The target is a spindle pole body component from Penicillium, and the sequence used here may be a single domain of that protein. The site is a helical surface where a hydrophobic patch adjoins an arginine-rich stretch, and the binder is a nanobody.

Target sequence: MHLLEQFISLRYELIDSLTAWVNNSYFIPPEAMAIVLDKASQDISLYEDLGNGRFYYNCDQIKHILSFASHELRKKQRLTRDILRIMDNLVVRLRQLQIN

Starting nanobody: EVQLVESGGGLVQPGGSLRLSCAASGFTVRDLTMAWFRQAPGKEREFVAESLLPDLAFYGASVVGRFTMSRDDSKNTVYLQMNSLRAEDTAVYYCAAIRYPRGRKRIAYWGQGTLVTVSS

Folding the sequences together gives this model.
Amino acid sequence: MHLLEQFISLRYELIDSLTAWVNNSYFIPPEAMAIVLDKASQDISLYEDLGNGRFYYNCDQIKHILSFASHELRKKQRLTRDILRIMDNLVVRLRQLQIN
Amino acid sequence: EVQLVESGGGLVQPGGSLRLSCAASGFTVRDLTMAWFRQAPGKEREFVAESLLPDLAFYGASVVGRFTMSRDDSKNTVYLQMNSLRAEDTAVYYCAAIRYPRGRKRIAYWGQGTLVTVSS
Repeated sequence: MHLLEQFISLRYELIDSLTAWVNNSYFIPPEAMAIVLDKASQDISLYEDLGNGRFYYNCDQIKHILSFASHELRKKQRLTRDILRIMDNLVVRLRQLQIN
Repeated sequence: EVQLVESGGGLVQPGGSLRLSCAASGFTVRDLTMAWFRQAPGKEREFVAESLLPDLAFYGASVVGRFTMSRDDSKNTVYLQMNSLRAEDTAVYYCAAIRYPRGRKRIAYWGQGTLVTVSS
């Protein structure tokens, strides 16, 4: 219950941030975006055991993509076309991510 | 006019390998996410693989470790290398091009499919 509510909040907050960045409706420096993505990857690890093996696998894929995006943001120091595509993909995966 | 044309399907024994190709025309494969889906008789279409970037690909749990997706930009073609094939891999395999407008998944184009049969 408490962990599930925390996971739902994490998912919504991350979707909102990614959506705002992709739509250019809220700006923060790429380094700050990378920090948010790194923290999100760490936080997802706290909840990945709430579901079955499929949920764990989906969380693992999302963590991999978050890490890839964070690395690219630090390297490129801007929102490249590739990073924007990655962020759109992350939003889809997070929306589809269900414990049950 | 956009077309996706799959090829390379056929009959193969369990434990065997096949390489599927998907030739694209009317768009550049680098500009979209390319994916493979499959549909076994009597079942819903199932995700197999997607290549988000040339060095970033993801797989369905049932095929991870056995299937590898790749691209050849010079031929505007994507591939699915299928190893250690099993009877449950029997299906029609479809190539797809995907857009993610505003974080929403939209299949922009579908191929017509190529049949893979894994049987003794």

Numbering is sequential along each chain, without an antibody scheme. At the start, the binder's CDR2 loop covers target Ile65, Phe68 and Ile86, CDR1 forms salt bridges with target Arg81 and Asp82, and CDR3 meets target Asp88, Asn89, Val92 and Arg95. All structures and binding effects here are computed estimates that only experiments could confirm. Each candidate makes substitutions in the running best nanobody, and these carry forward only if predicted binding improves.

## Candidate 1: positions 30, 58 and 103

The variant with Arg30→Ser, Phe58→Val and Gly103→Pro has lower predicted affinity than the starting design. Beforehand, binder Arg30 pairs with target Asp82, binder Phe58 rests against target Gln61, His64, Ile65 and Arg93, and binder Gly103 makes a backbone hydrogen bond to target Arg95. The variant cannot be placed reliably, and no single substitution can be blamed.

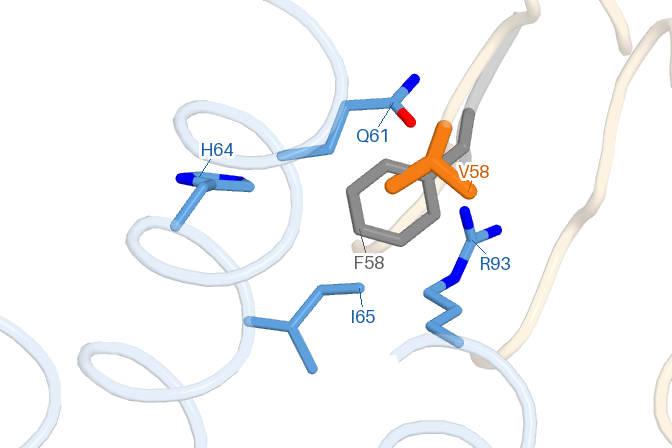
Phe58→Val, with the old side chain in gray, the new one in orange, and target Gln61, His64, Ile65 and Arg93 in blue. Dashes in these pictures mark polar contacts in a single prediction; some don't hold up in repeat predictions, and the text doesn't count them.

## Candidate 2: position 52

Incorporating Leu52→Ile is predicted to boost affinity. This CDR2 residue keeps its backbone hydrogen bond to target Arg85 and its contacts with target Ile86 and Asn89, and now also packs against that arginine. Branching closer to the backbone probably fits the surface better while preserving hydrophobicity. Ile52 joins the running best.

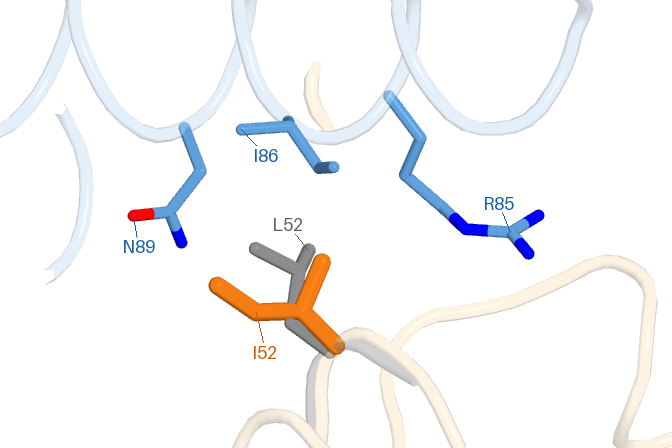
Leu52→Ile beside target Arg85, Ile86 and Asn89.

## Candidate 3: positions 52, 53, 55 and 100

Together, Ile52→Ser, Leu53→Ala, Asp55→Trp and Tyr100→Val are modelled as a probable large impairment. The original CDR2 residues cover target Phe68 and Ile86, while binder Tyr100 hydrogen-bonds to target Asn89. No dependable complex emerges. Shrinking three packing side chains plausibly removes much of the interface, though the bulky tryptophan could also interfere.

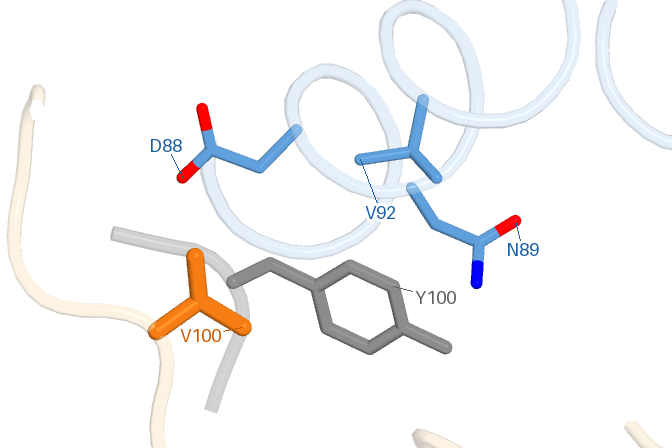
Tyr100→Val laid onto the earlier design's pose, near target Asp88, Asn89 and Val92.

## Candidate 4: positions 58, 100, 102 and 103

With Phe58→Asn, Tyr100→Phe, Arg102→Asn and Gly103→Tyr, predicted affinity is lower than for the running best. Binder Asn58 retains only target Arg93, and binder Phe100, lacking a hydroxyl, loses the hydrogen bond to target Asn89. Binder Asn102 gives up marginal contacts, while Tyr103 trades the backbone bond to target Arg95 for packing against target Val22. The whole nanobody also shifts, losing its salt bridge to target Asp82 and a backbone bond to target Gln61, so the cost may be spread across the interface.

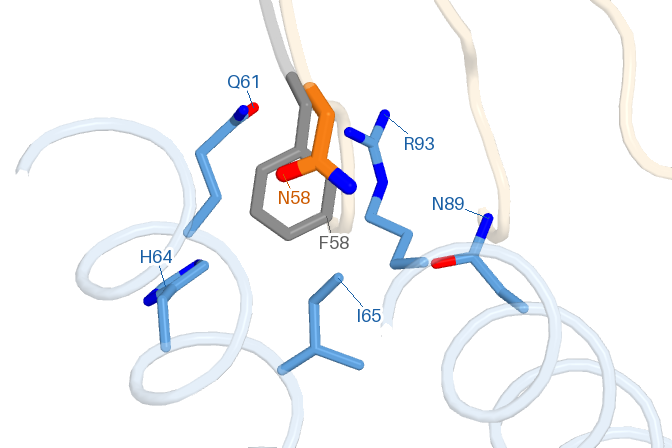
Phe58→Asn among target Gln61, His64, Ile65, Asn89 and Arg93.

## Candidate 5: positions 55, 56, 102 and 104

Introducing Asp55→Ser, Leu56→Gln, Arg102→Ile and Arg104→Gln is expected to reduce affinity sharply. Removing binder Arg104 might ease repulsion from target Arg95, but the set also puts a polar amide where binder Leu56 covers target Phe68 and Ile86. That mismatch is a plausible cause, although the variant's placement is too uncertain to confirm it.

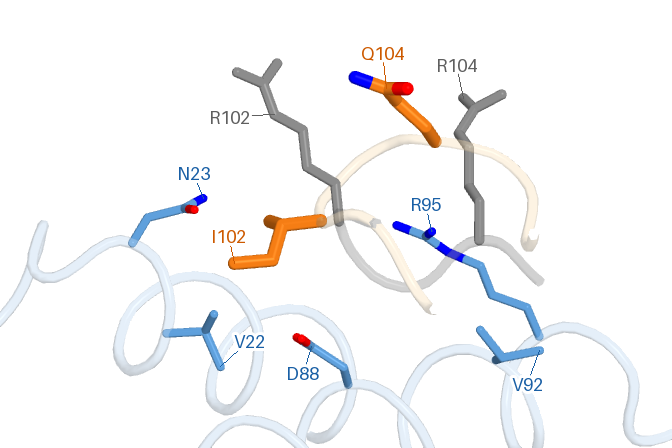
Arg102→Ile and Arg104→Gln with target Val22, Asn23, Asp88, Val92 and Arg95.

## Candidate 6: positions 31, 52 and 55

The prediction for Asp31→Ser, Ile52→Tyr and Asp55→Ile is a probable major impairment. In the running best, binder Asp31 and Ile52 both make backbone hydrogen bonds to target Arg85, and binder Asp55 lies against target Phe68. Tyrosine may be too large for the space isoleucine fills, but with simultaneous changes and no trustworthy structure, that remains a guess.

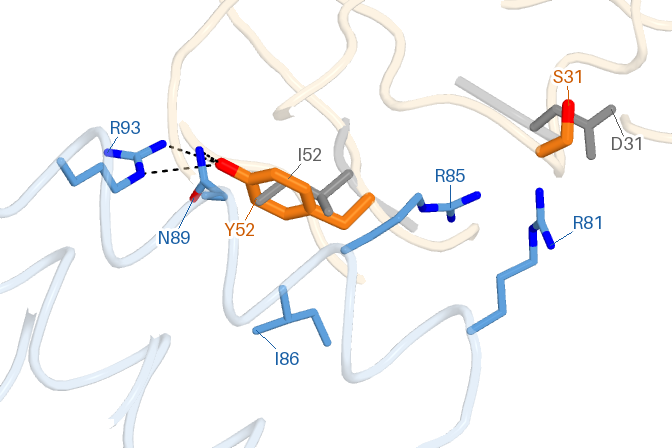
Ile52→Tyr and Asp31→Ser near target Arg81, Arg85, Ile86, Asn89 and Arg93.

## Candidate 7: positions 57, 58, 101 and 107

The variant carrying Ala57→Ile, Phe58→Val, Pro101→Leu and Ile107→Thr has higher predicted affinity than the running best. Binder Val58 keeps only target Ile65 from the ring's broader footprint, binder Leu101 grazes target Asp88, and positions 57 and 107 make no lasting contact before or after. Elsewhere, binder Ile52 gains target Ile65 and binder Leu53 gains target Arg85, suggesting that CDR2 settles more snugly.

All four substitutions carry forward, with the credit unassigned. Phe58→Val also appears in candidate 1, so a rejected set does not rule out each of its members.

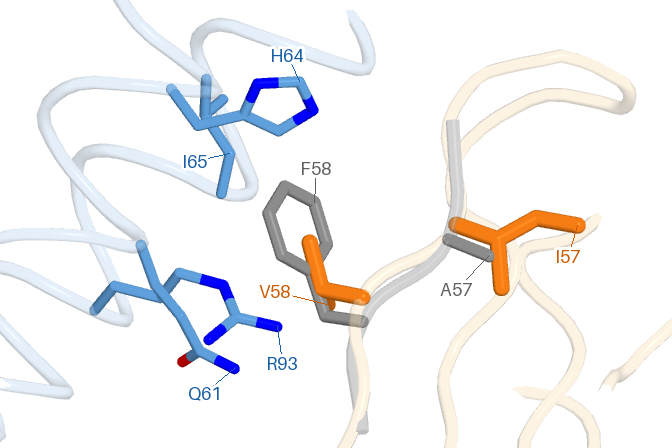
Phe58→Val and Ala57→Ile with target Gln61, His64, Ile65 and Arg93.

## Candidate 8: position 53

Incorporating Leu53→Pro is predicted to reduce affinity greatly. The leucine spans target Phe68, Asp82, Arg85 and Ile86, linking the hydrophobic patch to the charged stretch. The variant finds no convincing binding arrangement. Proline has less reach, restricts the backbone and lacks an amide hydrogen, so both packing and loop shape may suffer.

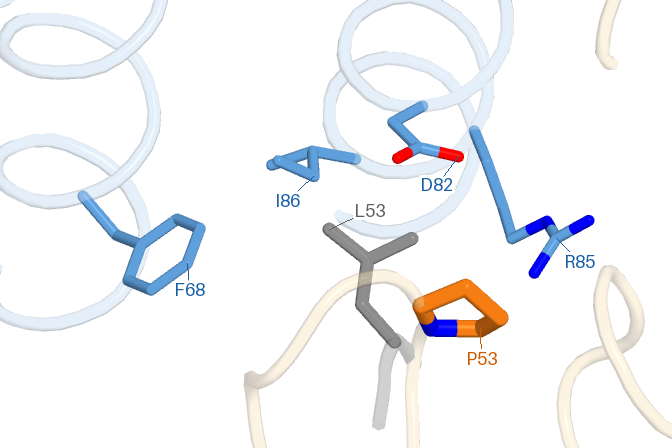
Leu53→Pro laid onto the earlier design's pose, beside target Phe68, Asp82, Arg85 and Ile86.

## Candidate 9: positions 105, 106 and 108

Lys105→Ser, Arg106→Tyr and Ala108→Thr amount to a probable improvement in computed binding. Where binder Arg106 has no stable partner, tyrosine packs against target Val92 and hydrogen-bonds to target Gln96. Binder position 105 loses a faint touch on target Val92, and position 108 stays out of contact. Binder Tyr100 also gains target Arg85 and binder Arg104 gains a backbone bond to target Arg95, while framework Val64 leaves target Tyr57.

The new tyrosine is an attractive explanation, but shedding positive charge near an arginine-rich surface may help too. All three substitutions are kept.

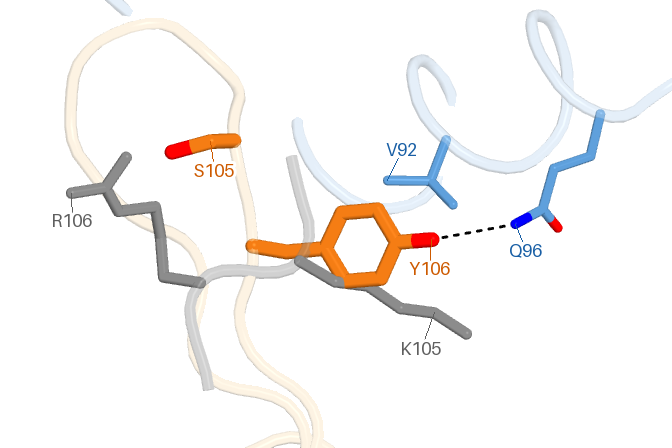
Arg106→Tyr and Lys105→Ser near target Val92 and Gln96.

## Candidate 10: position 56

The Leu56→Val variant has far lower predicted affinity than the running best. Leucine touches both target Phe68 and Ile86, whereas the shorter valine reaches only the former. The backbone bond from binder Arg104 to target Arg95 also disappears. Hydrophobicity alone seems insufficient here without the length to bridge the patch.

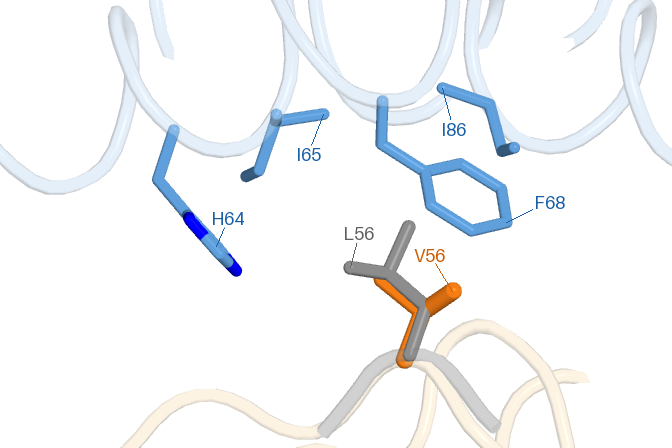
Leu56→Val among target His64, Ile65, Phe68 and Ile86.

## Candidate 11: position 58

Adding Val58→Ile is expected to leave affinity about the same. The extra carbon extends contact from target Ile65 to target Gln61 and Arg93, yet the wider footprint brings no evident benefit. This position appears to accept either branched side chain, and valine stays.

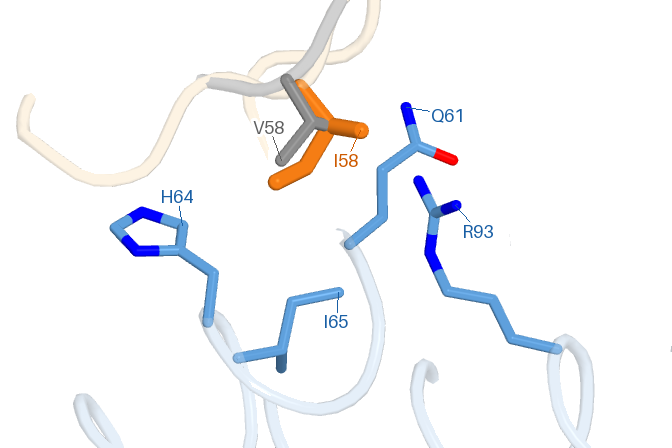
Val58→Ile beside target Gln61, His64, Ile65 and Arg93.

## Candidate 12: position 30

Arg30→Lys is a probable wash in the predictions. By now binder Arg30 makes a backbone hydrogen bond to target Arg85 but lacks its initial salt bridge to target Asp82. Lysine keeps the charge and only brushes target Arg85, suggesting that little depends on arginine specifically. The running best is unchanged.

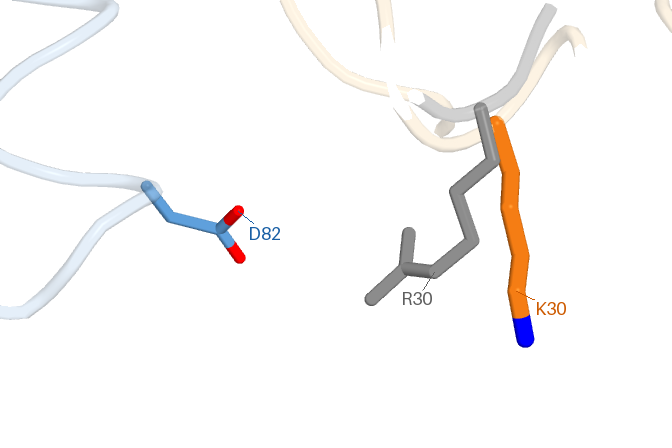
Arg30→Lys with target Asp82.

## Candidate 13: position 104

With Arg104→Ser, predicted affinity is higher than for the running best. The arginine lies against target Thr19 and makes a backbone bond to target Arg95. Serine instead hydrogen-bonds to target Asp88 and packs against it and target Val91. A small neutral hydroxyl probably lets CDR3 sit close to this helix without bringing positive charge toward its arginines. Ser104 carries forward.

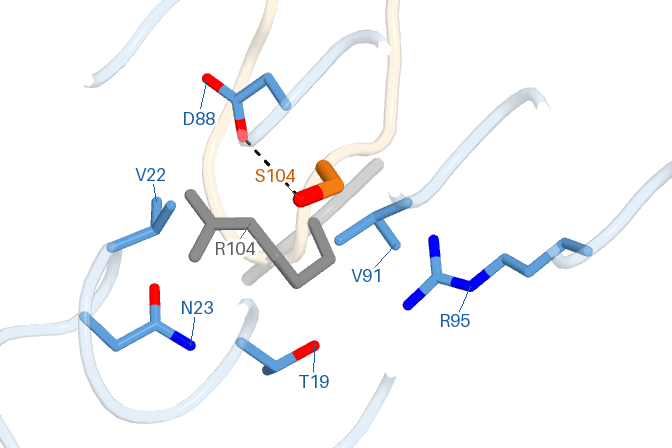
Arg104→Ser among target Thr19, Val22, Asn23, Asp88, Val91 and Arg95.

## Candidate 14: position 100

Incorporating Tyr100→Arg is predicted to cut affinity severely. Tyrosine lies across target Arg85, Asp88, Asn89 and Val92 and hydrogen-bonds to the asparagine. Arginine forms a salt bridge with target Asp88 and touches target Leu84, but abandons the rest. The binder also loses backbone bonds from Arg30 and Gly103, along with Leu53's contact with target Arg85. An added charge pair apparently cannot replace the ring's broad packing and hydrogen bond.

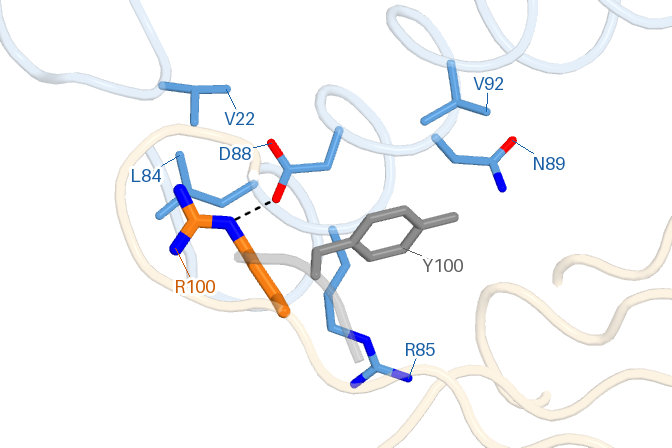
Tyr100→Arg with target Leu84, Arg85, Asp88, Asn89 and Val92.

## Candidate 15: position 32

Leu32→Tyr probably makes little difference to modelled binding. Either side chain only skims target Arg85. Salt bridges return between binder Arg30 and target Asp82 and between binder Asp31 and target Arg81, but binder Arg30 also approaches the like-charged target Arg85. These effects may cancel, or exposed salt bridges may be worth little here. Leucine is retained.

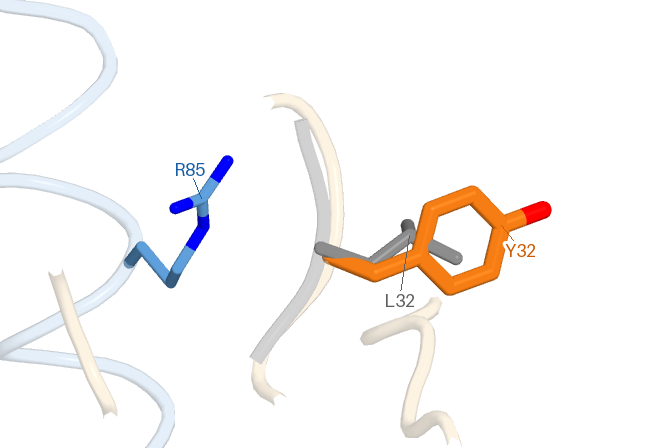
Leu32→Tyr beside target Arg85.

## Candidate 16: positions 30, 50, 59 and 104

The variant combining Arg30→Glu, Glu50→Asn, Tyr59→Arg and Ser104→Gln has much lower predicted affinity than the running best. Binder Glu50 ordinarily hydrogen-bonds to target Asn89 and makes a salt bridge with target Arg93, which neutral asparagine cannot reproduce. The other replaced residues hydrogen-bond to target Tyr57, Gln61, Arg85 and Asp88. With the new complex unresolved, it is unclear which change matters most.

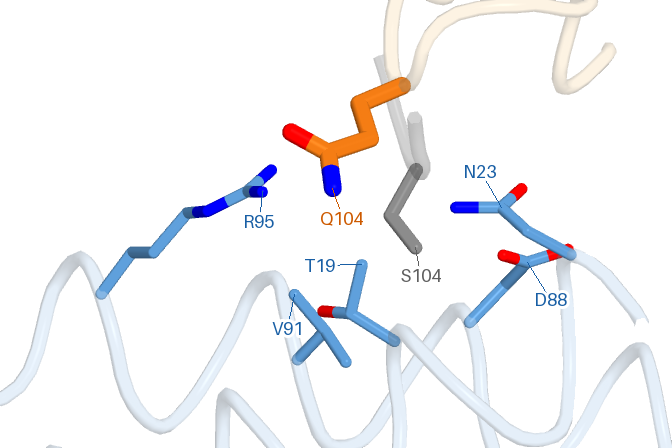
Ser104→Gln laid onto the earlier design's pose, near target Thr19, Asn23, Asp88, Val91 and Arg95.

## Candidate 17: positions 52, 53, 59 and 106

Introducing Ile52→Pro, Leu53→Met, Tyr59→Asp and Tyr106→Leu is expected to reduce affinity steeply. Backbone bonds at binder positions 52 and 59 survive, but proline loses the packing against target Ile65, Ile86 and Asn89. Methionine drops target Arg85, and binder Leu106 keeps target Val92 without the hydrogen bond to target Gln96. A regained salt bridge to target Asp82 and new contact with target His64 apparently fail to offset these losses.

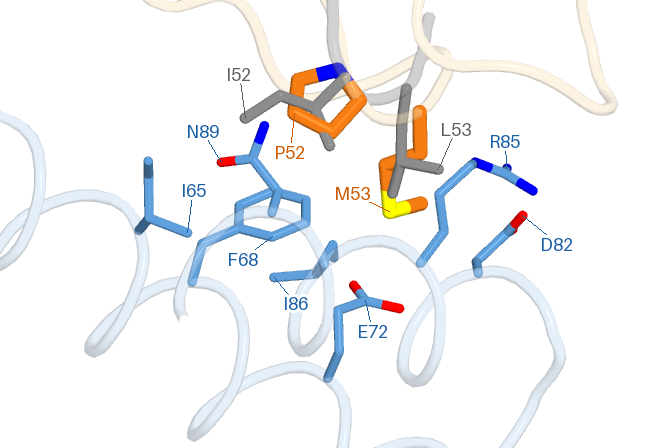
Leu53→Met and Ile52→Pro among target Ile65, Phe68, Asp82, Arg85, Ile86 and Asn89.

## The resulting design

Candidate 13 is the best overall, with far better predicted binding than the start and a confidently modelled interface. It carries Leu52→Ile, Ala57→Ile, Phe58→Val, Pro101→Leu, Arg104→Ser, Lys105→Ser, Arg106→Tyr, Ile107→Thr and Ala108→Thr.

Final sequence: EVQLVESGGGLVQPGGSLRLSCAASGFTVRDLTMAWFRQAPGKEREFVAESILPDLIVYGASVVGRFTMSRDDSKNTVYLQMNSLRAEDTAVYYCAAIRYLRGSSYTTYWGQGTLVTVSS

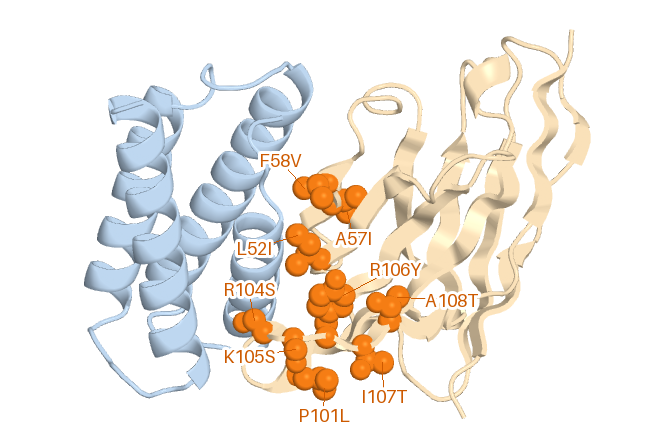
The final complex, with the target pale blue, the binder pale orange and side chains that differ from the start as orange spheres.

## What this target wants

The predictions favor an aliphatic CDR2 core of Ile52, Leu53 and Leu56 over target Ile65, Phe68 and Ile86, with valine or isoleucine at binder position 58. Around it, the best design retains acidic Glu50 facing target Asn89 and Arg93, plus backbone hydrogen bonds to target Tyr57, Gln61, Arg85 and Arg95, though their individual worth is not established.

In CDR3, they favor Tyr100 lying across the helix at target Asn89 and a small polar residue, serine, at position 104 beside target Asp88. Binder Tyr106 against target Val92 and Gln96 also looks useful, although its support comes only from combined substitutions. CDR1 positions 30 and 32 tolerate the single changes tried without gaining from them.

The predictions argue against proline at binder position 53, shortening Leu56, and trading Tyr100 for a salt bridge. Every set that replaces Ile52 also fares badly. On this surface, well-fitted packing and precisely placed hydrogen bonds appear to count for more than added charge pairs.